# Recognition of a Penicillium CBM-cenC domain protein by a nanobody

Target, a CBM-cenC domain-containing protein from Penicillium: MALSACNVVSNPSFETGILNPWHASAVDVAKISNGTTAYSGNYFLNLQTAVGNRGNTISQSLKHLKPRSKYDFSVQVQMPSPSGSSYCSVYVYAGRNATVGAIASAQLFSFGEWTEVTGSYIARRDHDILNIVAACDSEDSSVTGNVLIDNISLTSGQCVWASD

Starting nanobody: QVQLVESGGGLVQAGGSLRLSCAASGITFSDYDMGWYRQAPGKERELVAGISSEDGETYYADSVKGRFTISRDNAKNTVYLQMNSLKPEDTAVYYCAAIRLEGGFTMYWGQGTQVTVSS

Modelled complex:
């Protein structure tokens, strides 16, 4: 449907109750949870980070992009509770290169609060890969952290329904 | 031990130029995408320029396009940021970053170098 094309992200708030079409970088690190803590609706993603202050990623293929068009990105993220980490970071990028394809980033220092992370993306082709990385920094590099993710949006500023 | 050490920052008049360097050690430099970020007081850290490890493809934020040039020298394990036509709005701490995606996400930061552009 043409109306759903404004948000090019599929399953953007996890309301299907399953991860598809998102793919996780490792087994068992991305869990769909439900409850009143969701930013919107009933469901959200809990993404576990990796040891050694490394990150884990969810990714999905983007389709029906308009080449040379600018897209506005947003996501809601939260550190749910202390787990030995001093802070967590979120990085968002397109394609296979986190600097060339960078869209957004944030450092999270507060627990229990949803934070909006925003950025911009200019499509080069009609398809790409969207990646969202969570990584937490800890003095004890044997611990992992968790970042909650909800309400992902990638929309064209020119996505004006029926007026173009 | 992984180290990224920035140098070349300082005070410069508007319209002037600076060249930042970031020397890397403790990594296989050619495997890492490199980036320059900046953070002004009270603002979030933003990506300014990036360069791919594979083909040398570059990225620039709109605010610096045509004025800044990123380059890398794999033989010297160094990434550079040539900053021309500097504006007071470019005043920030500039950070080097090294990123590898293969085998899981890994990112290292430098300590930063201050750039101050006076009017």
């Amino acid at each position: 449907m043409a109306l759903s094309a404004c948000n090019v992200v599929s399953n953007p708030s996890f309301e299907t109750g399953i991860l598809n079409p998102w793919h996780a970088s490792a087994v068992d690190v991305a869990k769909i949870s439900n409850g009143t803590t969701a930013y919107s609706g009933n469901y959200f993603l809990n993404l576990q980070t990796a040891v050694g202050n490394r990150g884990n990623t969810i990714s999905q293929s983007l389709k029906h992009l308009k080449p040379r068009s600018k897209y506005d990105f947003s996501v809601q993220v939260q550190m749910p509770s202390p787990s030995g980490s001093s802070y967590c970071s979120v990085y968002v990028y397109a394609g296979r290169n986190a600097t060339v394809g960078a869209i957004a980033s944030a450092q999270l220092f507060s627990f229990g609060e949803w934070t909006e992370v925003t950025g911009s993306y200019i499509a080069r082709r009609d398809h790409d890969i969207l990646n969202i990385v969570a990584a937490c920094d800890s003095e004890d590099s044997s611990v992992t952290g968790n970042v909650l993710i909800d309400n992902i949006s990638l929309t064209s500023g020119q996505c004006v329904w029926a007026s173009d | 031990q992984v180290q990224l050490v920035e140098s070349g920052g300082g005070l410069v008049q508007a319209g002037g130029s600076l060249r930042l360097s970031c020397a890397a050690s403790g990594i296989t430099f050619s495997d890492y995408d490199m980036g320059w970020y900046r953070q002004a007081p009270g603002k979030e850290r933003e990506l300014v320029a990036g360069i791919s490890s594979e083909d040398g493809e570059t990225y620039y934020a709109d605010s610096v396009k045509g004025r800044f040039t990123i380059s890398r020298d794999n033989a010297k394990n160094t990434v550079y940021l040539q900053m021309n036509s500097l504006k007071p709005e470019d005043t920030a701490v500039y950070y080097c970053a090294a990123i590898r995606l293969e085998g899981g996400f890994t990112m290292y930061w430098g300590q930063g170098t201050q750039v101050t552009v006076s009017s």

The site combines target strand residues (Gly55, Tyr91, Tyr93, Ser105 to Gln107, Val133) with loop residues (Arg54, Arg96 to Val100, Ala102). The nanobody meets the strands mainly through CDR3, while all three CDRs and the framework reach the loops. Numbering is sequential along each chain and follows no antibody scheme.

All structures and effects on binding come from computation, and none is measured. Each trial mutates the template, meaning the best nanobody so far, and is compared with it.

## Trial 1

Tyr59→Arg/Leu101→Phe/Thr106→Asp alters CDR2 and CDR3. In the template, Tyr59 rests on target Val100, Leu101 lies against target Tyr93, Asn97 and Ala98, and Thr106 grazes target Arg54.

The variant underperforms severely in silico. It has no reliable binding geometry, so the loss cannot be traced to any one mutation.

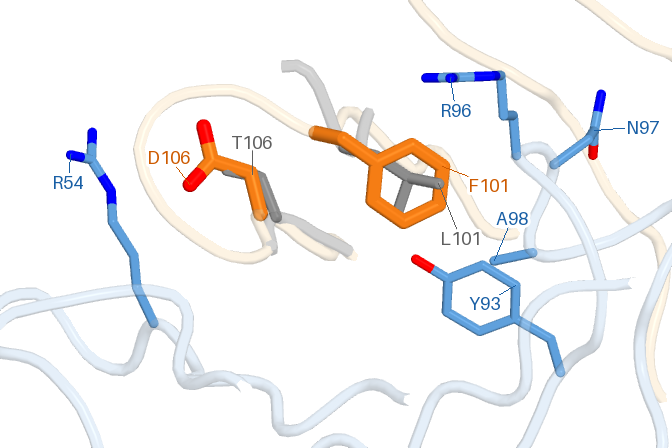
Leu101→Phe/Thr106→Asp near target Arg54, Tyr93 and Asn97, with old side chains in gray, new ones in orange and target residues in blue. Here and below, any dashes link polar atoms that lie close in one sampled model; some don't hold up in repeat predictions, and the text doesn't count them.

## Trial 2

Ser52→Asp/Leu101→Phe/Met107→Phe again enlarges Leu101. It also replaces a CDR2 serine hydrogen-bonded to target Asn97 and a CDR3 methionine lying on target Tyr91.

The combination is predicted to be very damaging, and its placement is uncertain. Rigid rings may fit poorly where aliphatic side chains sat, although the added charge could also contribute.

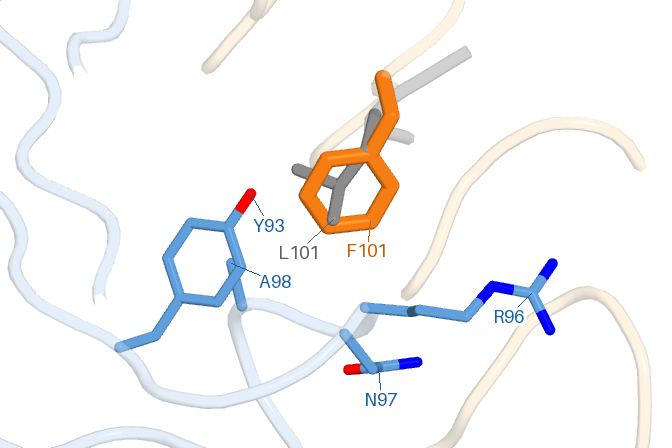
Leu101→Phe beside target Tyr93, Arg96, Asn97 and Ala98.

## Trial 3

In Asp33→Asn/Ser53→Gly/Gly103→Leu, the CDR1 aspartate is a hydrogen-bond partner of target Asn97. Ser53 has no lasting contact, and the backbone of Gly103 bonds to target Arg54.

This design comes out far behind in the prediction, without a dependable pose. Asparagine keeps the shape of aspartate but is a weaker acceptor, which is one possible cause.

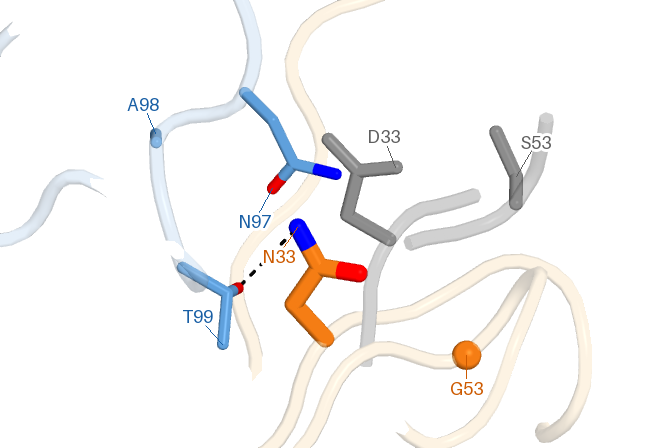
Asp33→Asn/Ser53→Gly with target Asn97, Ala98 and Thr99.

## Trial 4

Gly50→His/Leu101→Ser/Gly103→Tyr puts rings on the glycines that brush target Thr99 and bond to target Arg54, respectively. It also shortens the leucine covering target Tyr93.

The variant is predicted to bind much worse, and no clear arrangement emerges. Serine offers little nonpolar surface to a tyrosine ring, and either new ring might crowd its surroundings.

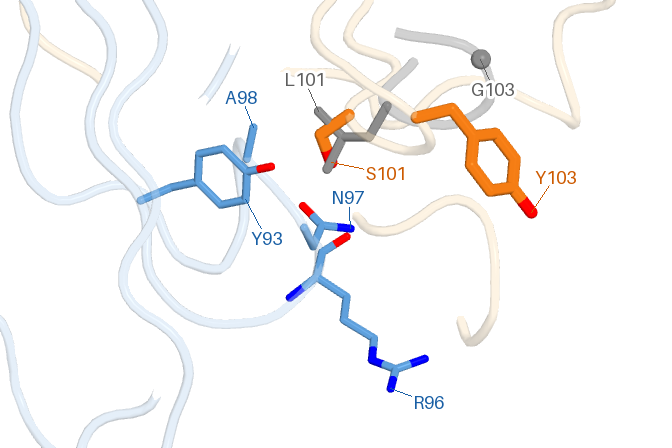
Leu101→Ser/Gly103→Tyr overlaid on the template's pose, with target Tyr93 and Arg96 to Ala98.

## Trial 5

Tyr59→Phe/Ile99→Phe removes the hydroxyl from the ring on target Val100 and enlarges a CDR3 isoleucine that lightly touches target Ala98 and Thr99.

In silico, the pair underperforms by a wide margin. The complex is too uncertain to inspect, but a lightly touching residue such as Ile99 need not have room to grow.

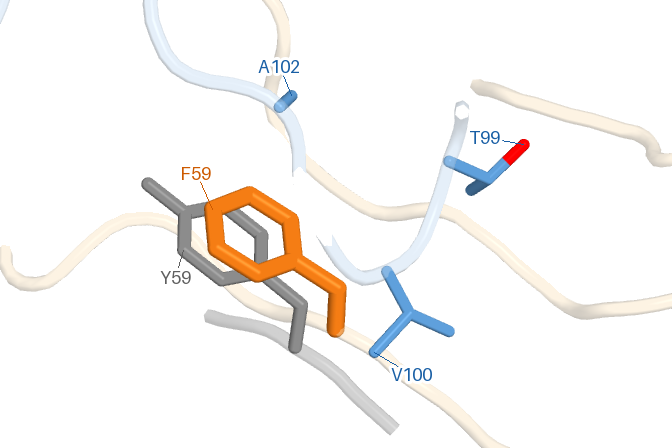
Tyr59→Phe near target Thr99, Val100 and Ala102.

## Trial 6

Ser52→Arg/Ser53→Asn/Tyr59→Phe is confined to CDR2, where Ser52 bonds to target Asn97, Ser53 makes no regular contact and Tyr59 covers target Val100.

Predicted binding is far worse, with no credible docking. Arginine may be too long for position 52. Tyr59→Phe also recurs from trial 5, casting suspicion on it without isolating it.

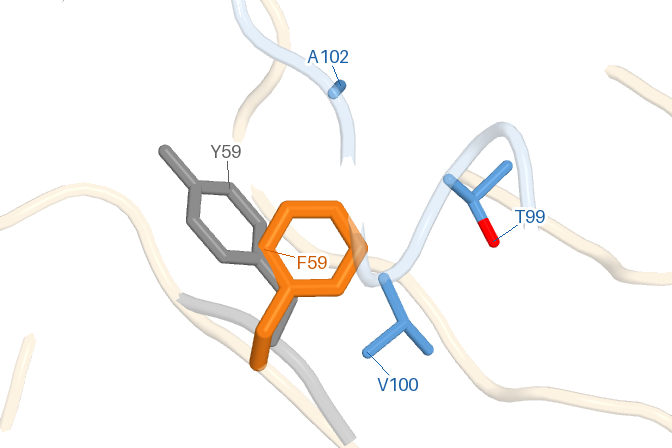
Tyr59→Phe superimposed on the template's pose, with target Thr99, Val100 and Ala102.

## Trial 7

Asp33→Tyr/Met34→Ile changes adjacent CDR1 residues. The aspartate bonds to target Asn97, while the methionine only skims target Thr99.

The prediction puts this variant far behind and cannot place it with confidence. As in trial 3, the carboxylate is gone, which suggests that it helps hold the target loop.

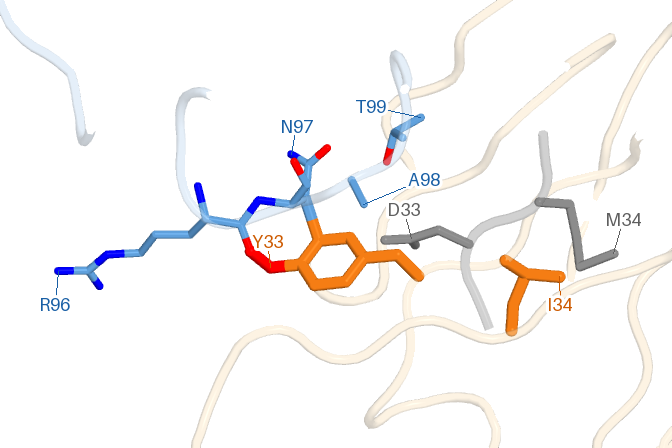
Asp33→Tyr/Met34→Ile alongside target Arg96 to Thr99.

## Trial 8

Phe105→Leu/Met107→Leu changes CDR3 residues that both lie on target Tyr91. Phe105 also covers target Gly55 and Val133, and forms a main-chain hydrogen bond with that glycine.

These mutations are predicted to be highly damaging, leaving the binding mode unresolved. A flat ring plausibly fills the space over a glycine better than leucine does, though the change at 107 may share the blame.

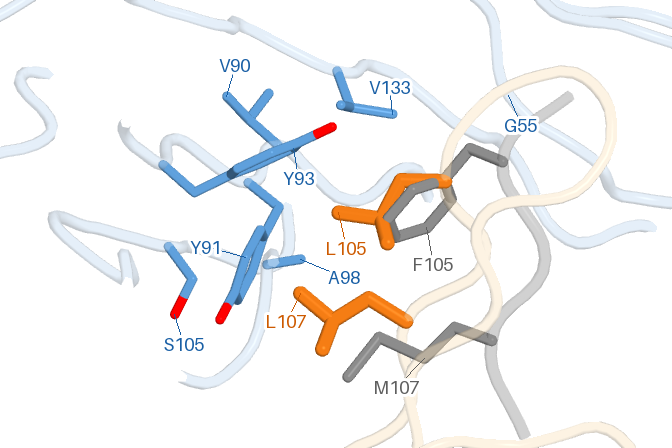
Phe105→Leu/Met107→Leu with target Gly55, Tyr91, Tyr93 and Val133.

## Trial 9

Met34→Ser/Ile51→Ser/Thr106→Asn replaces residues with only marginal contacts: Met34 and Ile51 with target Thr99, and Thr106 with target Arg54.

The set is predicted to be tolerated, about level with the template, which stays in place. The Ser34 backbone bonds to target Thr99, Ser51 skims the same loop, and Asn106 settles against target Arg54. Binder Leu101 loses contact with target Asn97, so gains and losses may cancel.

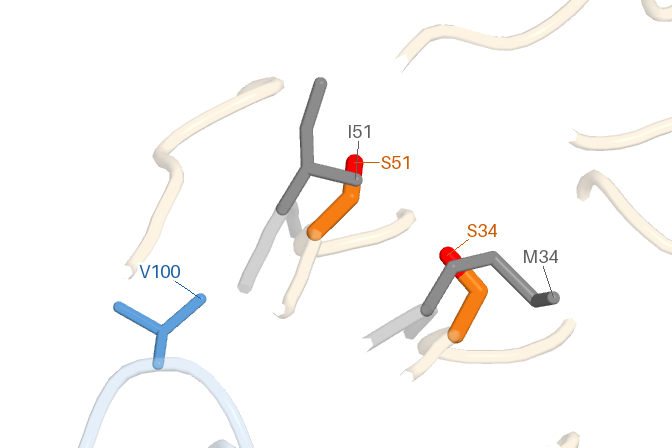
Ile51→Ser/Met34→Ser near target Val100.

## Trial 10

Gly103→Glu/Met107→Ile replaces the CDR3 glycine whose backbone bonds to target Arg54 and the methionine resting on target Tyr91.

The variant strongly outperforms the template in silico, and both mutations are carried forward. Ile107 still lies on target Tyr91, Glu103 only grazes target Arg54, and binder Leu101 keeps target Tyr93 but loses target Asn97.

These contacts do not explain the gain. The β-branched isoleucine may stiffen CDR3, and glutamate may benefit from the arginine's nearby charge, but neither is tested alone.

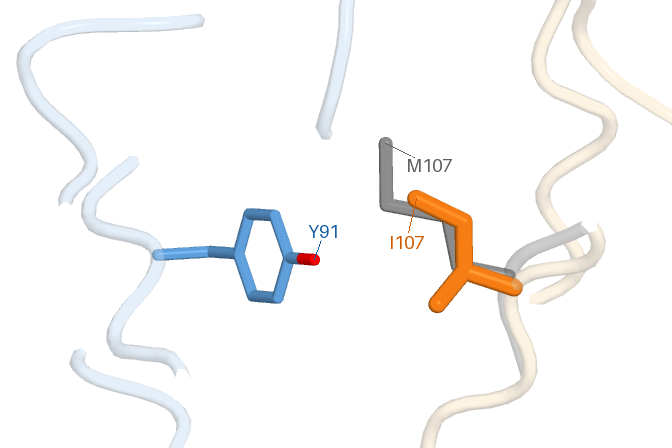
Met107→Ile against target Tyr91.

## Trial 11

On the new template, Ser52→Asn/Leu101→Phe alters the hydrogen-bond partner of target Asn97 and the leucine on target Tyr93.

The design is predicted to bind far worse and adopts no trustworthy pose. Phe101 has now accompanied large losses with different partner mutations, making it the likelier cause.

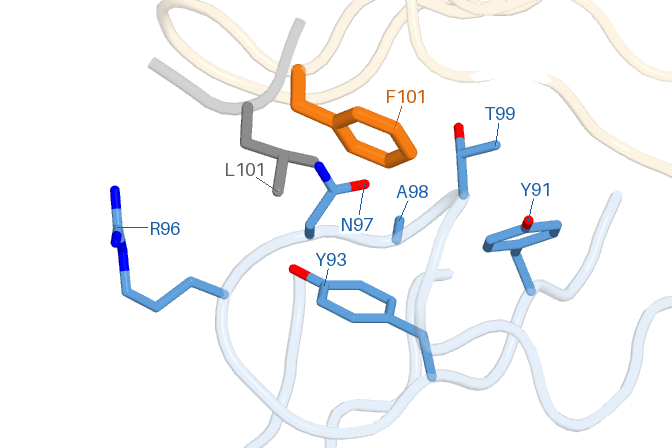
Leu101→Phe among target Tyr91, Tyr93 and Arg96 to Thr99.

## Trial 12

Ser52→Asn/Glu57→Asp/Leu101→Phe repeats that pair and shortens Glu57, a CDR2 residue that touches target Val100 and forms a salt bridge with target Arg124.

The variant comes out far behind in the prediction, in a shifted pose. Asn52 bonds to target Asn97, Asp57 keeps target Val100 but lacks the salt bridge, and Phe101 spreads over target Tyr91, Tyr93 and Ala98.

Elsewhere, binder Asp33 and Arg45 gain hydrogen bonds to target Thr99 and Gln107, respectively, and binder Phe105 reaches target Ala135. Framework Leu47 leaves target Thr99. The larger ring may be displacing the nanobody, and the added contacts do not compensate.

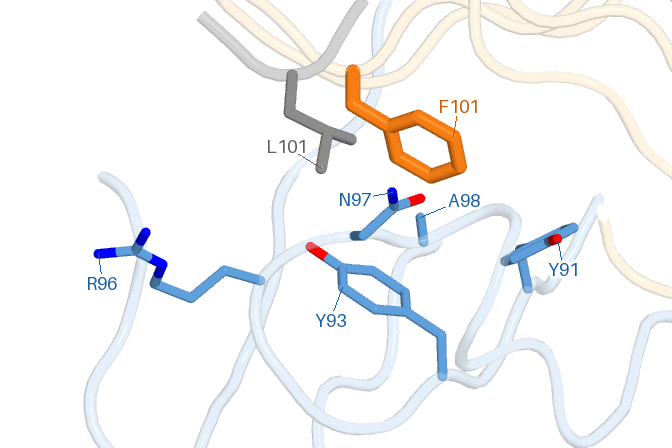
Leu101→Phe with target Tyr91, Tyr93, Asn97 and Ala98.

## Trial 13

Tyr32→Phe/Glu57→Asp/Leu101→Phe changes a CDR1 tyrosine that has no persistent target contact, along with the glutamate paired to target Arg124 and the leucine on target Tyr93.

It underperforms heavily in silico, and its position is poorly defined. Ser52 is intact here, so the losses with Phe101 do not depend on changing that serine.

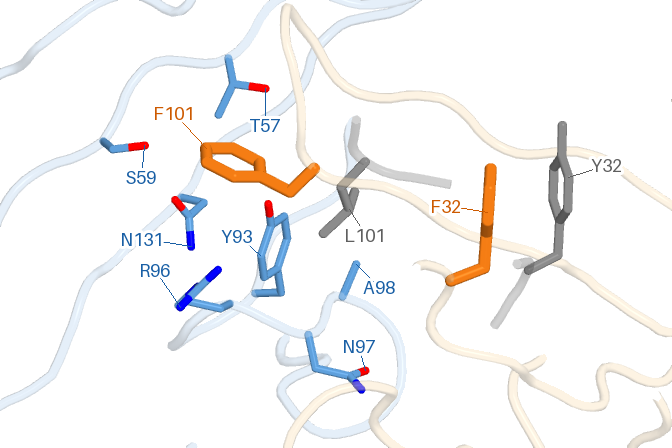
Leu101→Phe/Tyr32→Phe with target residues including Tyr93, Asn97 and Asn131.

## Trial 14

Glu57→Asp/Leu101→Phe keeps Tyr32 and changes only the residues facing target Val100 and Arg124 on one side and target Tyr93 on the other.

This pair is also predicted to be severely damaging, with no convincing complex. Tyr32→Phe is therefore not needed for the loss, and Phe101 remains the thread shared with trial 11.

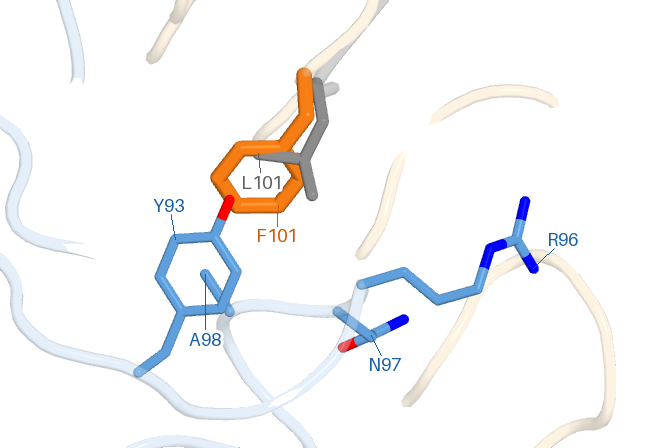
Leu101→Phe next to target Tyr93 and Arg96 to Ala98.

## Trial 15

Ser52→Asn/Asp55→Gly/Glu57→Asp lies wholly in CDR2. Ser52 bonds to target Asn97, Asp55 has no steady partner, and Glu57 meets target Val100 and Arg124.

The combination is predicted to be advantageous and becomes the template. Asn52 lightly touches target Asn97 and Val100, binder Gly55 makes no stable contact, and Asp57 stays on target Val100 without the salt bridge.

The contacts offer no clear reason, though glycine may ease the CDR2 turn. Asn52 and Asp57 also appear in trial 12, which points further to Phe101 as the problem there, unless Asp55→Gly is what rescues them.

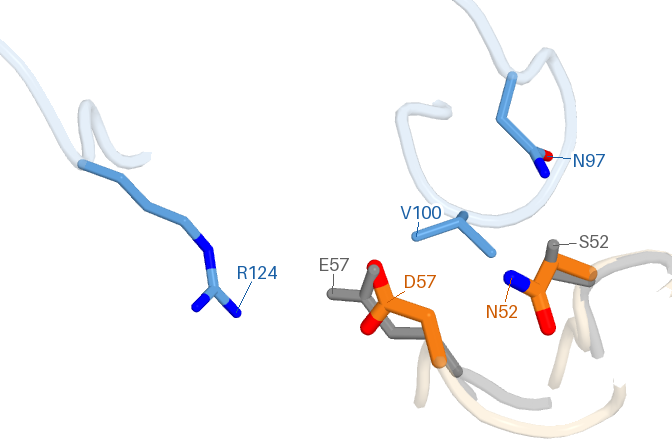
Glu57→Asp/Ser52→Asn with target Asn97, Val100 and Arg124.

## The final design

The best design carries Ser52→Asn/Asp55→Gly/Glu57→Asp/Gly103→Glu/Met107→Ile. It is predicted to bind far better than the starting nanobody, with a confidently modelled interface.

Final nanobody: QVQLVESGGGLVQAGGSLRLSCAASGITFSDYDMGWYRQAPGKERELVAGINSEGGDTYYADSVKGRFTISRDNAKNTVYLQMNSLKPEDTAVYYCAAIRLEEGFTIYWGQGTQVTVSS

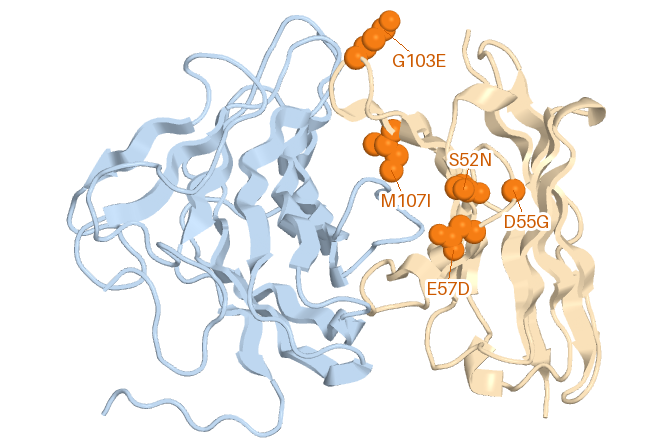
The final complex, with the target in pale blue, the nanobody in pale orange and the mutated side chains as orange spheres.

## What the target asks of a binder

On the strands, the predictions favor closely fitted nonpolar side chains. Binder Phe105 covers target Gly55, Tyr91 and Val133 and bonds to the glycine's backbone. Binder Ile107 and framework Trp109 join it on target Tyr91, while binder Leu101 covers target Tyr93. At the margins, framework Arg45 rests on target Gln107, and the backbone of binder Glu103 bonds to target Arg54 in the final model.

At the target loop, they favor keeping binder Asp33 as the hydrogen-bond partner of target Asn97. Binder Leu47 and Ile99 supply aliphatic surface to target Thr99, and binder Tyr59 and Asp57 lie on target Val100. The salt bridge to target Arg124 and the hydrogen bond from binder position 52 appear dispensable in the final CDR2.

The clearest thing to avoid is phenylalanine at binder position 101, which accompanies a large predicted loss every time it appears. Replacing Asp33, Tyr59 or Phe105, or enlarging Ile99, also looks unfavorable. Because every mutation is tested in company, these preferences remain inferences from combinations.